# Nanobody substitutions against a Eubacteriales carrier domain

A phenylalanine projected from a helix of the target, a carrier domain-containing protein from Eubacteriales, into a binding site that mixed hydrophobic side chains with polar loops and several aspartates. The binder was a 125-residue nanobody that reached this site with all three complementarity-determining regions (CDRs).

Target sequence: MEERVKEIIAEAFEELNAQMDADDQILFDEDLNLIGSKGILDSLSFVTLIAIIEDLISEHLDKSIIIVNDKAFSQDRSPFHSVSSLTHYITDLLMEEG

Starting nanobody: QVQLVETGGGLVQTGGSLRLSCKASGRTSSIFIVGWFRQAPGKERDFVAKISVVFGETTYADSVKGRFTISRDNASNMVYLLMNNLKPEDTAVYYCAAELDLNMPQTGEEYYDYWGQGTQVTVSS

A model of the two together, with the target as the first chain:
């Protein structure tokens, strides 16, 4: 499941880049910081990325999840600070659905 | 690259109400959370309330639950703290602060990257 989620996130960055101006292109990296003091996403880009991931999960895995939910808000550390933490968090959500 | 300015402080009677405003300017699209803290004379700065300006989720200190309401107006880059049923122990300098990450359960001031200058709230008996 985690490998499938990594692939979905990579695809989501390709879609995000397709919606962005040439000056704002994001080079995908598994170690990429997303939000926080080292993060590369502003709030609009972050929300857009989350929406794309939710759509791709519905399309590829036939599951409907909401990534930014009460569980995300109850974490001691933000699950959104990096691609790695986001991958792990989404994998956990999908296993709970199963 | 973010500036925060508090307004709305003043003198108010016990049981009264006051609304504080926090105006953000500069690189505001990087802000995920705005919080309010307060510091009474001779005390450490204490958490009051915070809101995710992106998602609307809120957290309150136990001492203000049911009396204070934090809210946002993203069109104007404003965050408000409505303080009802004020008590003398609410007297403090109130600060707004901005966090560039989404650490909602964390109430420590070390999580906040930018701070306003503060506004005085005085509640008389």
């Amino acid at each position: 499941m985690e490998e499938r989620v990594k692939e979905i996130i990579a695809e989501a960055f390709e879609e995000l880049n397709a919606q962005m101006d040439a000056d704002d292109q994001i080079l995908f990296d598994e170690d990429l910081n997303l939000i926080g003091s080292k993060g590369i996403l502003d709030s609009l880009s972050f929300v857009t990325l989350i929406a794309i991931i939710e759509d791709l999960i519905s399309e590829h895995l036939d599951k409907s999840i909401i990534i930014v939910n009460d569980k995300a808000f109850s974490q001691d550390r933000s699950p959104f600070h990096s691609v790695s933490s986001l991958t792990h968090y989404i994998t956990d959500l999908l296993m709970e659905e199963g | 690259q973010v500036q925060l300015v508090e307004t709305g402080g003043g003198l108010v009677q016990t049981g009264g109400s006051l609304r504080l405003s926090c105006k953000a300017s500069g690189r505001t699209s990087s802000i995920f959370i705005v919080g309010w803290f307060r510091q009474a004379p001779g005390k450490e700065r204490d958490f009051v309330a915070k809101i995710s300006v992106v998602f609307g989720e809120t957290t309150y200190a136990d001492s203000v639950k049911g009396r204070f309401t934090i809210s946002r107006d993203n069109a104007s880059n404003m965050v408000y703290l409505l303080m009802n049923n004020l008590k003398p122990e609410d007297t403090a300098v109130y600060y707004c602060a901005a966090e560039l990450d989404l650490n909602m359960p964390q109430t420590g001031e070390e999580y906040y990257d930018y701070w306003g200058q503060g506004t005085q709230v005085t509640v008389s008996s």

Every structure and binding outcome here came from computation, with no experimental measurement. Residues are numbered sequentially along each chain, rather than by an antibody convention. Each substitution was made in the nanobody and compared with the working design, the highest-ranking sequence up to that point.

## Glu57→Arg

With Glu57→Arg in CDR2, the design ranked higher. The glutamate had rested against target Phe73, with its negative charge close to that of target Asp70. Arginine kept the ring contact and formed a salt bridge with Asp70, so replacing repulsion with attraction was the likely benefit. Meanwhile, binder Leu102 left Phe73 for target Ile35 and Phe46. This became the working design.

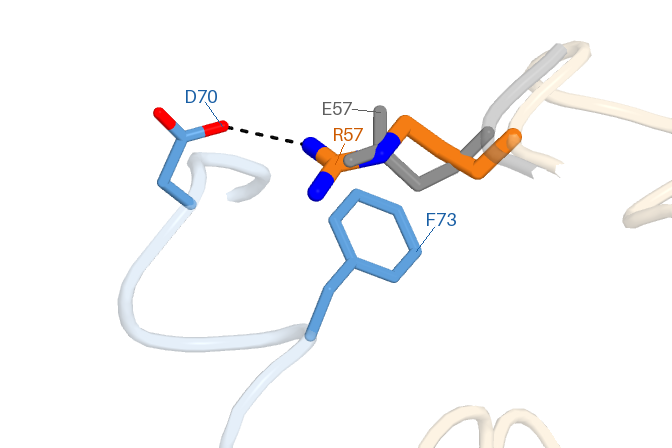
Glu57→Arg beside target Asp70 and Phe73, with the old side chain in gray, the new one in orange and target residues in blue. Here and below, any dashes link polar atoms that lie close in one sampled model; a bond that most other predictions lack is treated as absent in the text.

## Phe55→Leu

Predicted binding was much weaker after Phe55→Leu in CDR2. The phenylalanine had nestled among target Phe46, Val68 and Phe73, whereas the leucine design could not be placed reliably on the target. Leucine is also hydrophobic, but it is smaller and lacks a flat ring, and it probably could not span this aromatic patch.

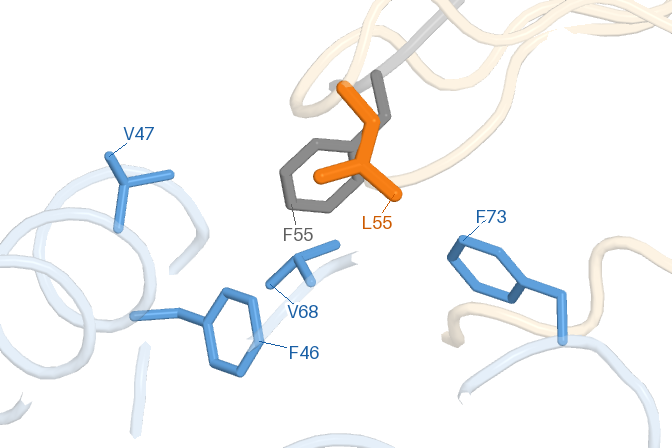
Phe55→Leu with target Phe46, Val47, Val68 and Phe73.

## Ser52→Met

Ser52→Met, also in CDR2, was expected to hurt greatly. The serine had made no consistent contact with the target, yet methionine left the complex without a dependable model. No lost contact explained this, although the longer side chain may have crowded neighboring binder residues.

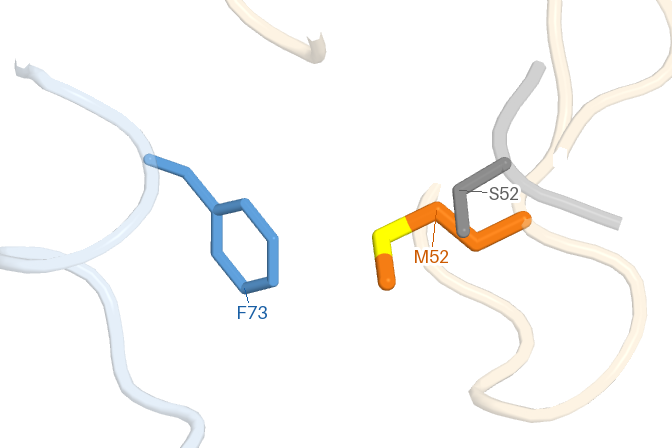
Ser52→Met shown with target Phe73.

## Pro105→Gly

The design carrying Pro105→Gly in CDR3 ranked lower. Proline had lain against target Phe73 and Ser74, and glycine replaced these contacts with a hydrogen bond between its backbone and that of Phe73. Binder Phe55 also lost touch with Phe73, as did binder Ser29 with target Asp42. The new bond apparently could not make up for proline's nonpolar surface and its restraint on the loop.

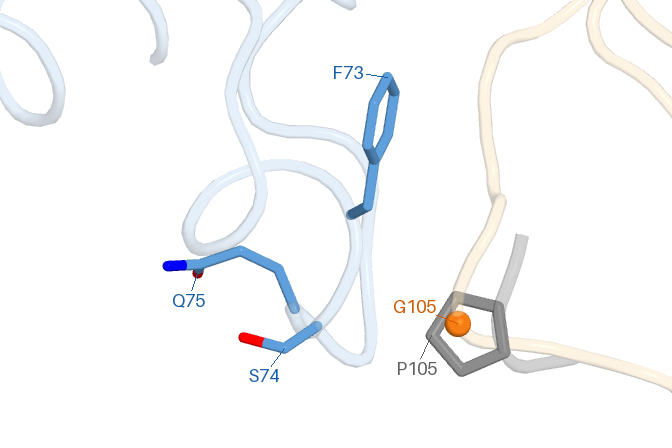
Pro105→Gly with target Phe73, Ser74 and Gln75.

## Val54→Ile

Val54→Ile in CDR2 left predicted binding essentially unchanged. Valine had only grazed target Ser43 and Val47, while the longer isoleucine settled against Ser43. A little more hydrocarbon against a small polar residue seemed to offer little, and the working design kept valine.

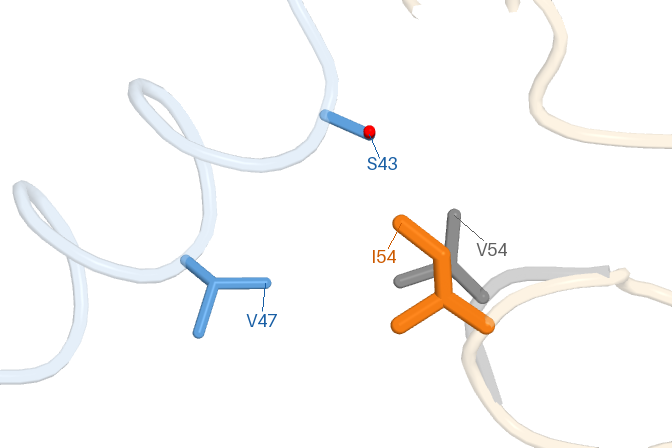
Val54→Ile near target Ser43 and Val47.

## Gln106→Glu

Gln106→Glu in CDR3 gave a design expected to be a far weaker binder. Glutamine had hydrogen-bonded to the backbone of target Asp76, but with glutamate no convincing binding arrangement emerged. The two side chains are similar in shape, which pointed to chemistry as the cause: glutamate lacks the amide's hydrogen-bond donor and would bring negative charge toward an aspartate.

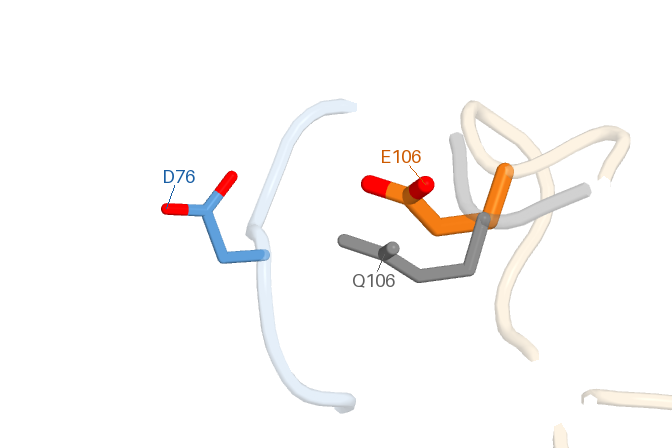
Gln106→Glu beside target Asp76.

## Asn103→Asp

Predicted binding weakened with Asn103→Asp in CDR3. Both side chains formed a hydrogen bond to the backbone of target Ser78. Nearby, binder Asp101 gained a hydrogen bond to target His81, and binder Leu102 moved from target Ile35 and Phe46 back to Phe73. That rearrangement, or the added charge on an already acidic loop, may have been responsible.

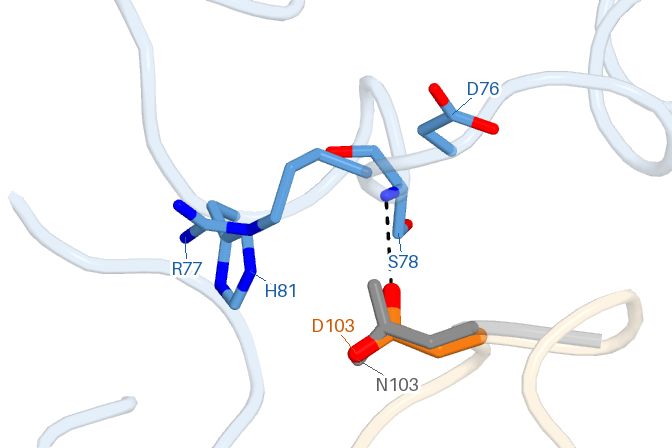
Asn103→Asp with target Asp76, Arg77, Ser78 and His81.

## Arg57→Tyr

Arg57→Tyr ranked far lower. Arginine had paired with target Asp70 while leaning on target Phe73, and the tyrosine design had no trustworthy placement. Tyrosine could not supply the salt bridge. However, the original glutamate had been accommodated without one, so the rigid, bulky ring probably fitted poorly as well.

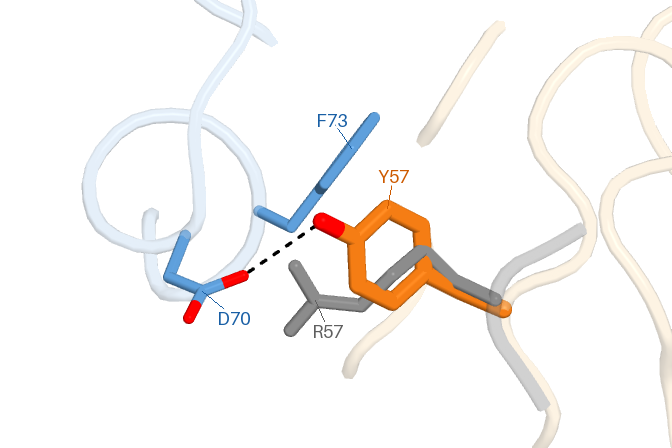
Arg57→Tyr beside target Asp70 and Phe73.

## Phe55→Tyr

Phe55→Tyr was expected to hurt binding. Tyrosine touched the same target residues as phenylalanine, namely Phe46, Val68 and Phe73, so the contacts alone did not explain the decline. Its hydroxyl may have been costly to bury in nonpolar surroundings. Together with the larger loss for leucine, this suggested that the patch preferred an aromatic ring with no polar group.

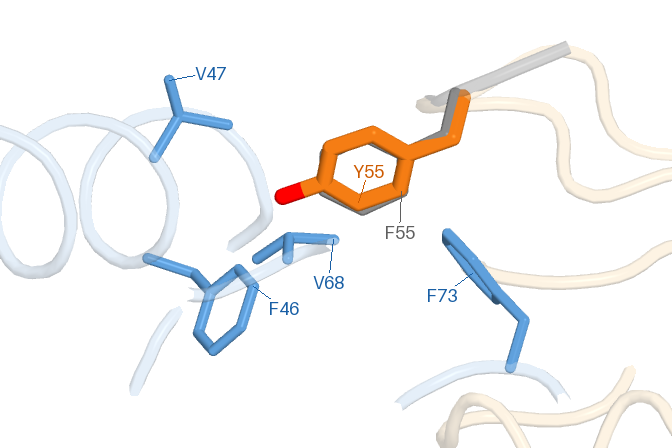
Phe55→Tyr with target Phe46, Val47, Val68 and Phe73.

## Leu102→Ala

After Leu102→Ala in CDR3, predicted binding was much weaker. Leucine had reached target Ile35, Phe46 and Phe80, and shortening it to a methyl group left the position of the nanobody uncertain. The leucine probably served as a hydrophobic anchor, filling a space that alanine could not.

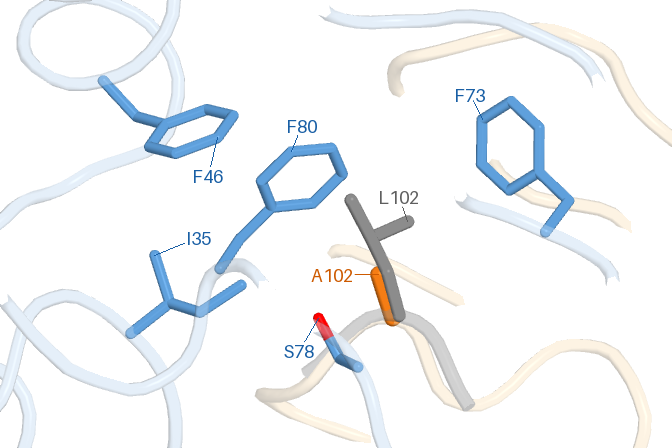
Leu102→Ala with target Ile35, Phe46, Phe73, Ser78 and Phe80.

## Ser29→Asp

Ser29→Asp in CDR1 produced a lower-ranking design. Serine had touched target Asp42 and hydrogen-bonded through its backbone to both the backbone and side chain of target Ser43. Aspartate kept the Asp42 contact and the bond between backbones, but lost the bond to the side chain. It also put a negative charge next to Asp42, a likely source of repulsion.

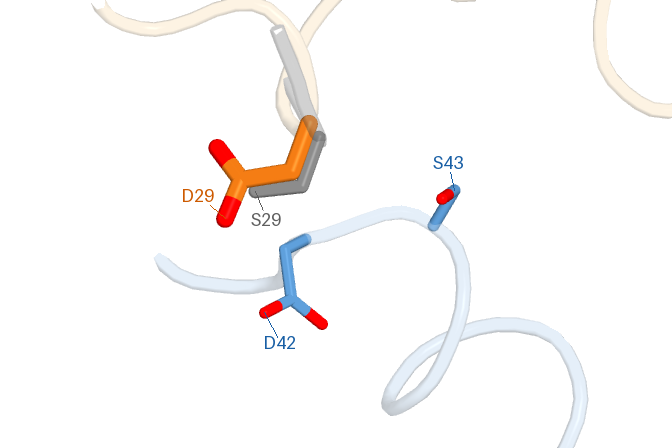
Ser29→Asp beside target Asp42 and Ser43.

## Phe32→Trp

The design with Phe32→Trp in CDR1 was expected to be a much weaker binder. Phenylalanine had fitted against target Ile35, Ser43 and Phe46, but tryptophan yielded no reliable model of the complex. Although it preserved aromatic character, its double ring was probably too large for the space.

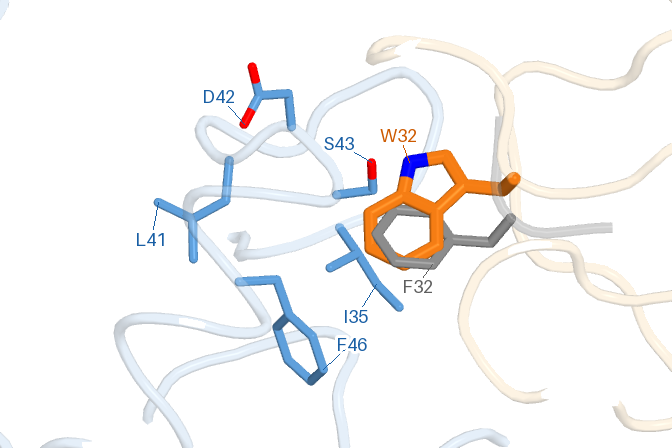
Phe32→Trp with target Ile35, Leu41, Asp42, Ser43 and Phe46.

## Leu100→Tyr

Leu100→Tyr in CDR3 ranked lower. Leucine had rested on target Gly36, with a hydrogen bond joining their backbones. Tyrosine preserved both interactions and also reached target Ser37. The contacts gave no clear reason for the loss, and they showed that touching more of the target need not improve a design.

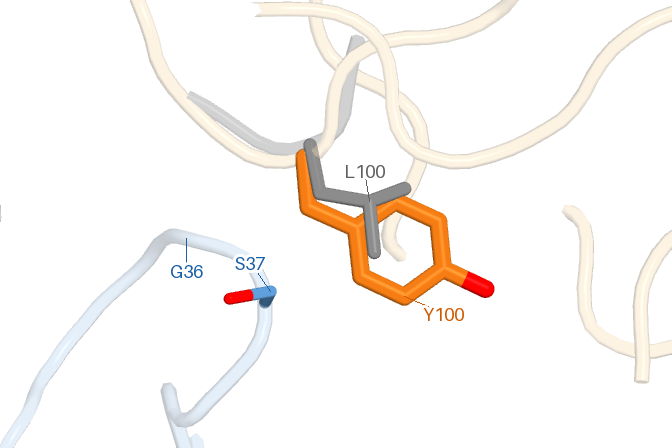
Leu100→Tyr beside target Gly36 and Ser37.

## Arg57→Thr

With Arg57→Thr, predicted binding was weaker. The short, neutral threonine gave up the salt bridge to target Asp70 and only brushed target Phe73. Arginine thus outranked glutamate, tyrosine and threonine, most plausibly because it alone combined a positive charge with a long, flexible chain that could lie along the ring.

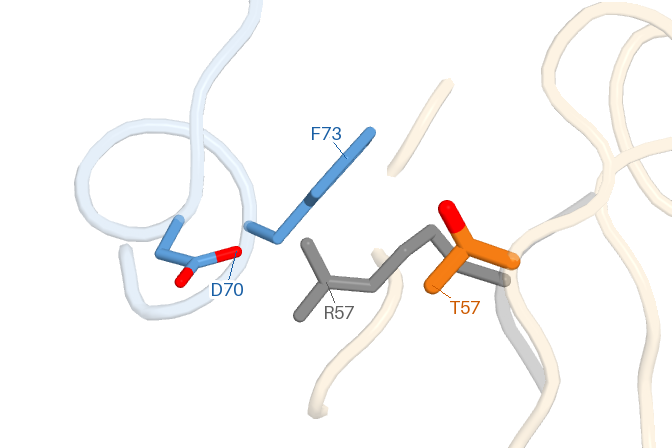
Arg57→Thr beside target Asp70 and Phe73.

## Met104→Phe

Met104→Phe in CDR3 was expected to help binding. Both residues lay against target Phe73, but phenylalanine offered a broad, rigid ring that may have matched it better than the flexible methionine. Elsewhere, binder Asp101 gained a hydrogen bond to target His81, and binder Leu102 lost contact with target Phe46. The His81 bond had also appeared in the lower-ranking Asn103→Asp design, so it was no guarantee of improvement. Phe104 joined Arg57 in the working design.

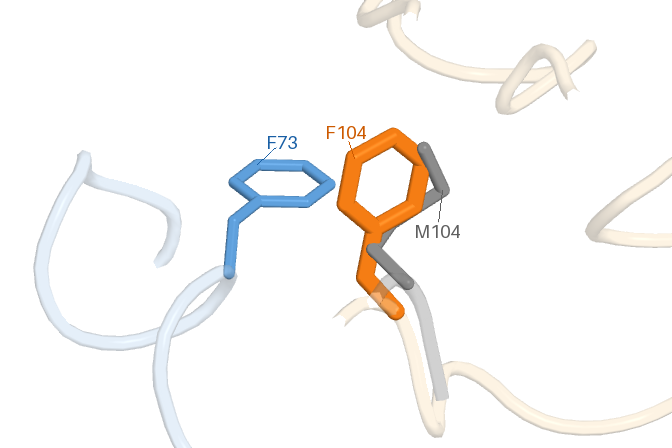
Met104→Phe beside target Phe73.

## Leu100→Tyr with Phe104 present

Made in the updated working design, Leu100→Tyr ranked far lower. Tyrosine again kept leucine's contact and backbone hydrogen bond with target Gly36 and added a contact with target Ser37. The penalty was larger than before and remained unexplained by the contacts. One possibility was that the bulkier ring strained CDR3 in both backgrounds.

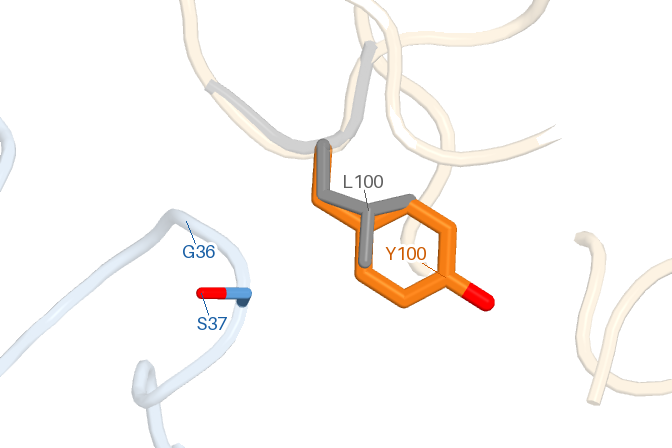
Leu100→Tyr in the Phe104 background, with target Gly36 and Ser37.

## Phe104→Val

Phe104→Val made predicted binding much weaker. Valine still touched target Phe73, but binder Asp101 lost its hydrogen bond to target His81 and binder Pro105 lost contact with target Gln75. Binder Leu102 regained target Phe46. Since phenylalanine outranked both methionine and valine, the breadth of the surface meeting Phe73 seemed to matter more than hydrophobicity alone.

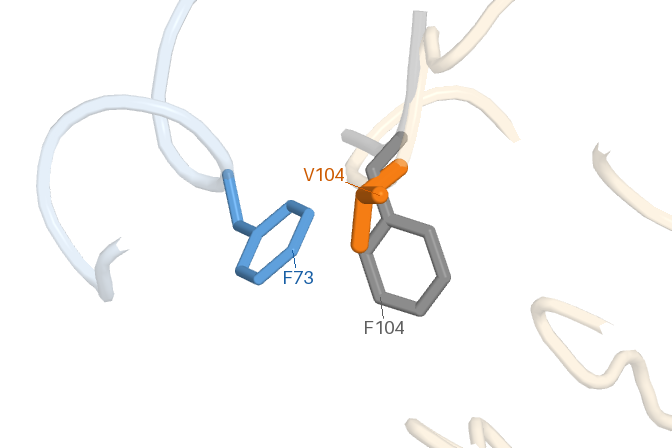
Phe104→Val beside target Phe73.

## The resulting design

The best design overall carried Glu57→Arg and Met104→Phe. It ranked far higher than the starting nanobody, although confidence in its predicted interface was only moderate.

Final nanobody: QVQLVETGGGLVQTGGSLRLSCKASGRTSSIFIVGWFRQAPGKERDFVAKISVVFGRTTYADSVKGRFTISRDNASNMVYLLMNNLKPEDTAVYYCAAELDLNFPQTGEEYYDYWGQGTQVTVSS

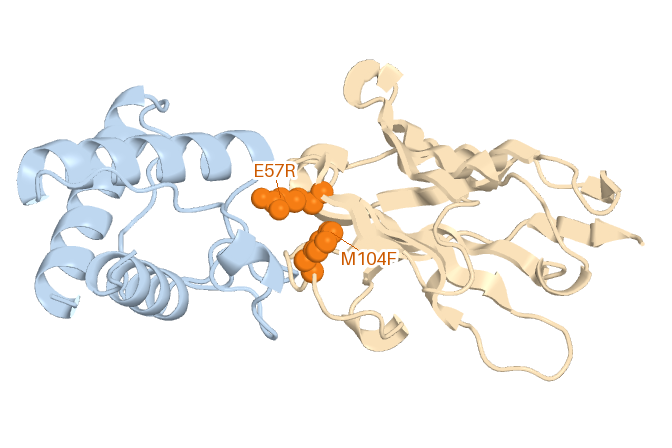
The whole final complex, with the target in pale blue, the binder in pale orange and the side chains changed by Glu57→Arg and Met104→Phe as orange spheres.

## What the predictions favored at this site

The predictions favored a close-fitting hydrophobic center. Target Phe73 was surrounded by binder Phe55, Arg57, Phe104 and Pro105, with phenylalanine the preferred side chain at both 55 and 104 and proline preferred to glycine at 105. Binder Phe32 and Leu102 covered the adjoining surface formed by target Ile35, Phe46 and Phe80. Size mattered in both directions: smaller residues at binder positions 55, 102 and 104 ranked lower, as did larger ones at 32, 52 and 100. Position 54 accepted valine or isoleucine equally.

Around this center, the predictions favored a long, positively charged side chain at binder position 57, facing target Asp70. They also favored neutral polar residues at binder positions 29, 103 and 106, where serine, asparagine and glutamine hydrogen-bonded to target Ser43, Ser78 and Asp76, respectively. Acidic residues ranked lower at all four positions, although binder Asp101, which was never varied, formed hydrogen bonds to target Ser78 and His81. The features to avoid, on these predictions, were negative charge near the target's aspartates, a hydroxyl on the ring at binder position 55, and side chains too small or too large for the space they occupied.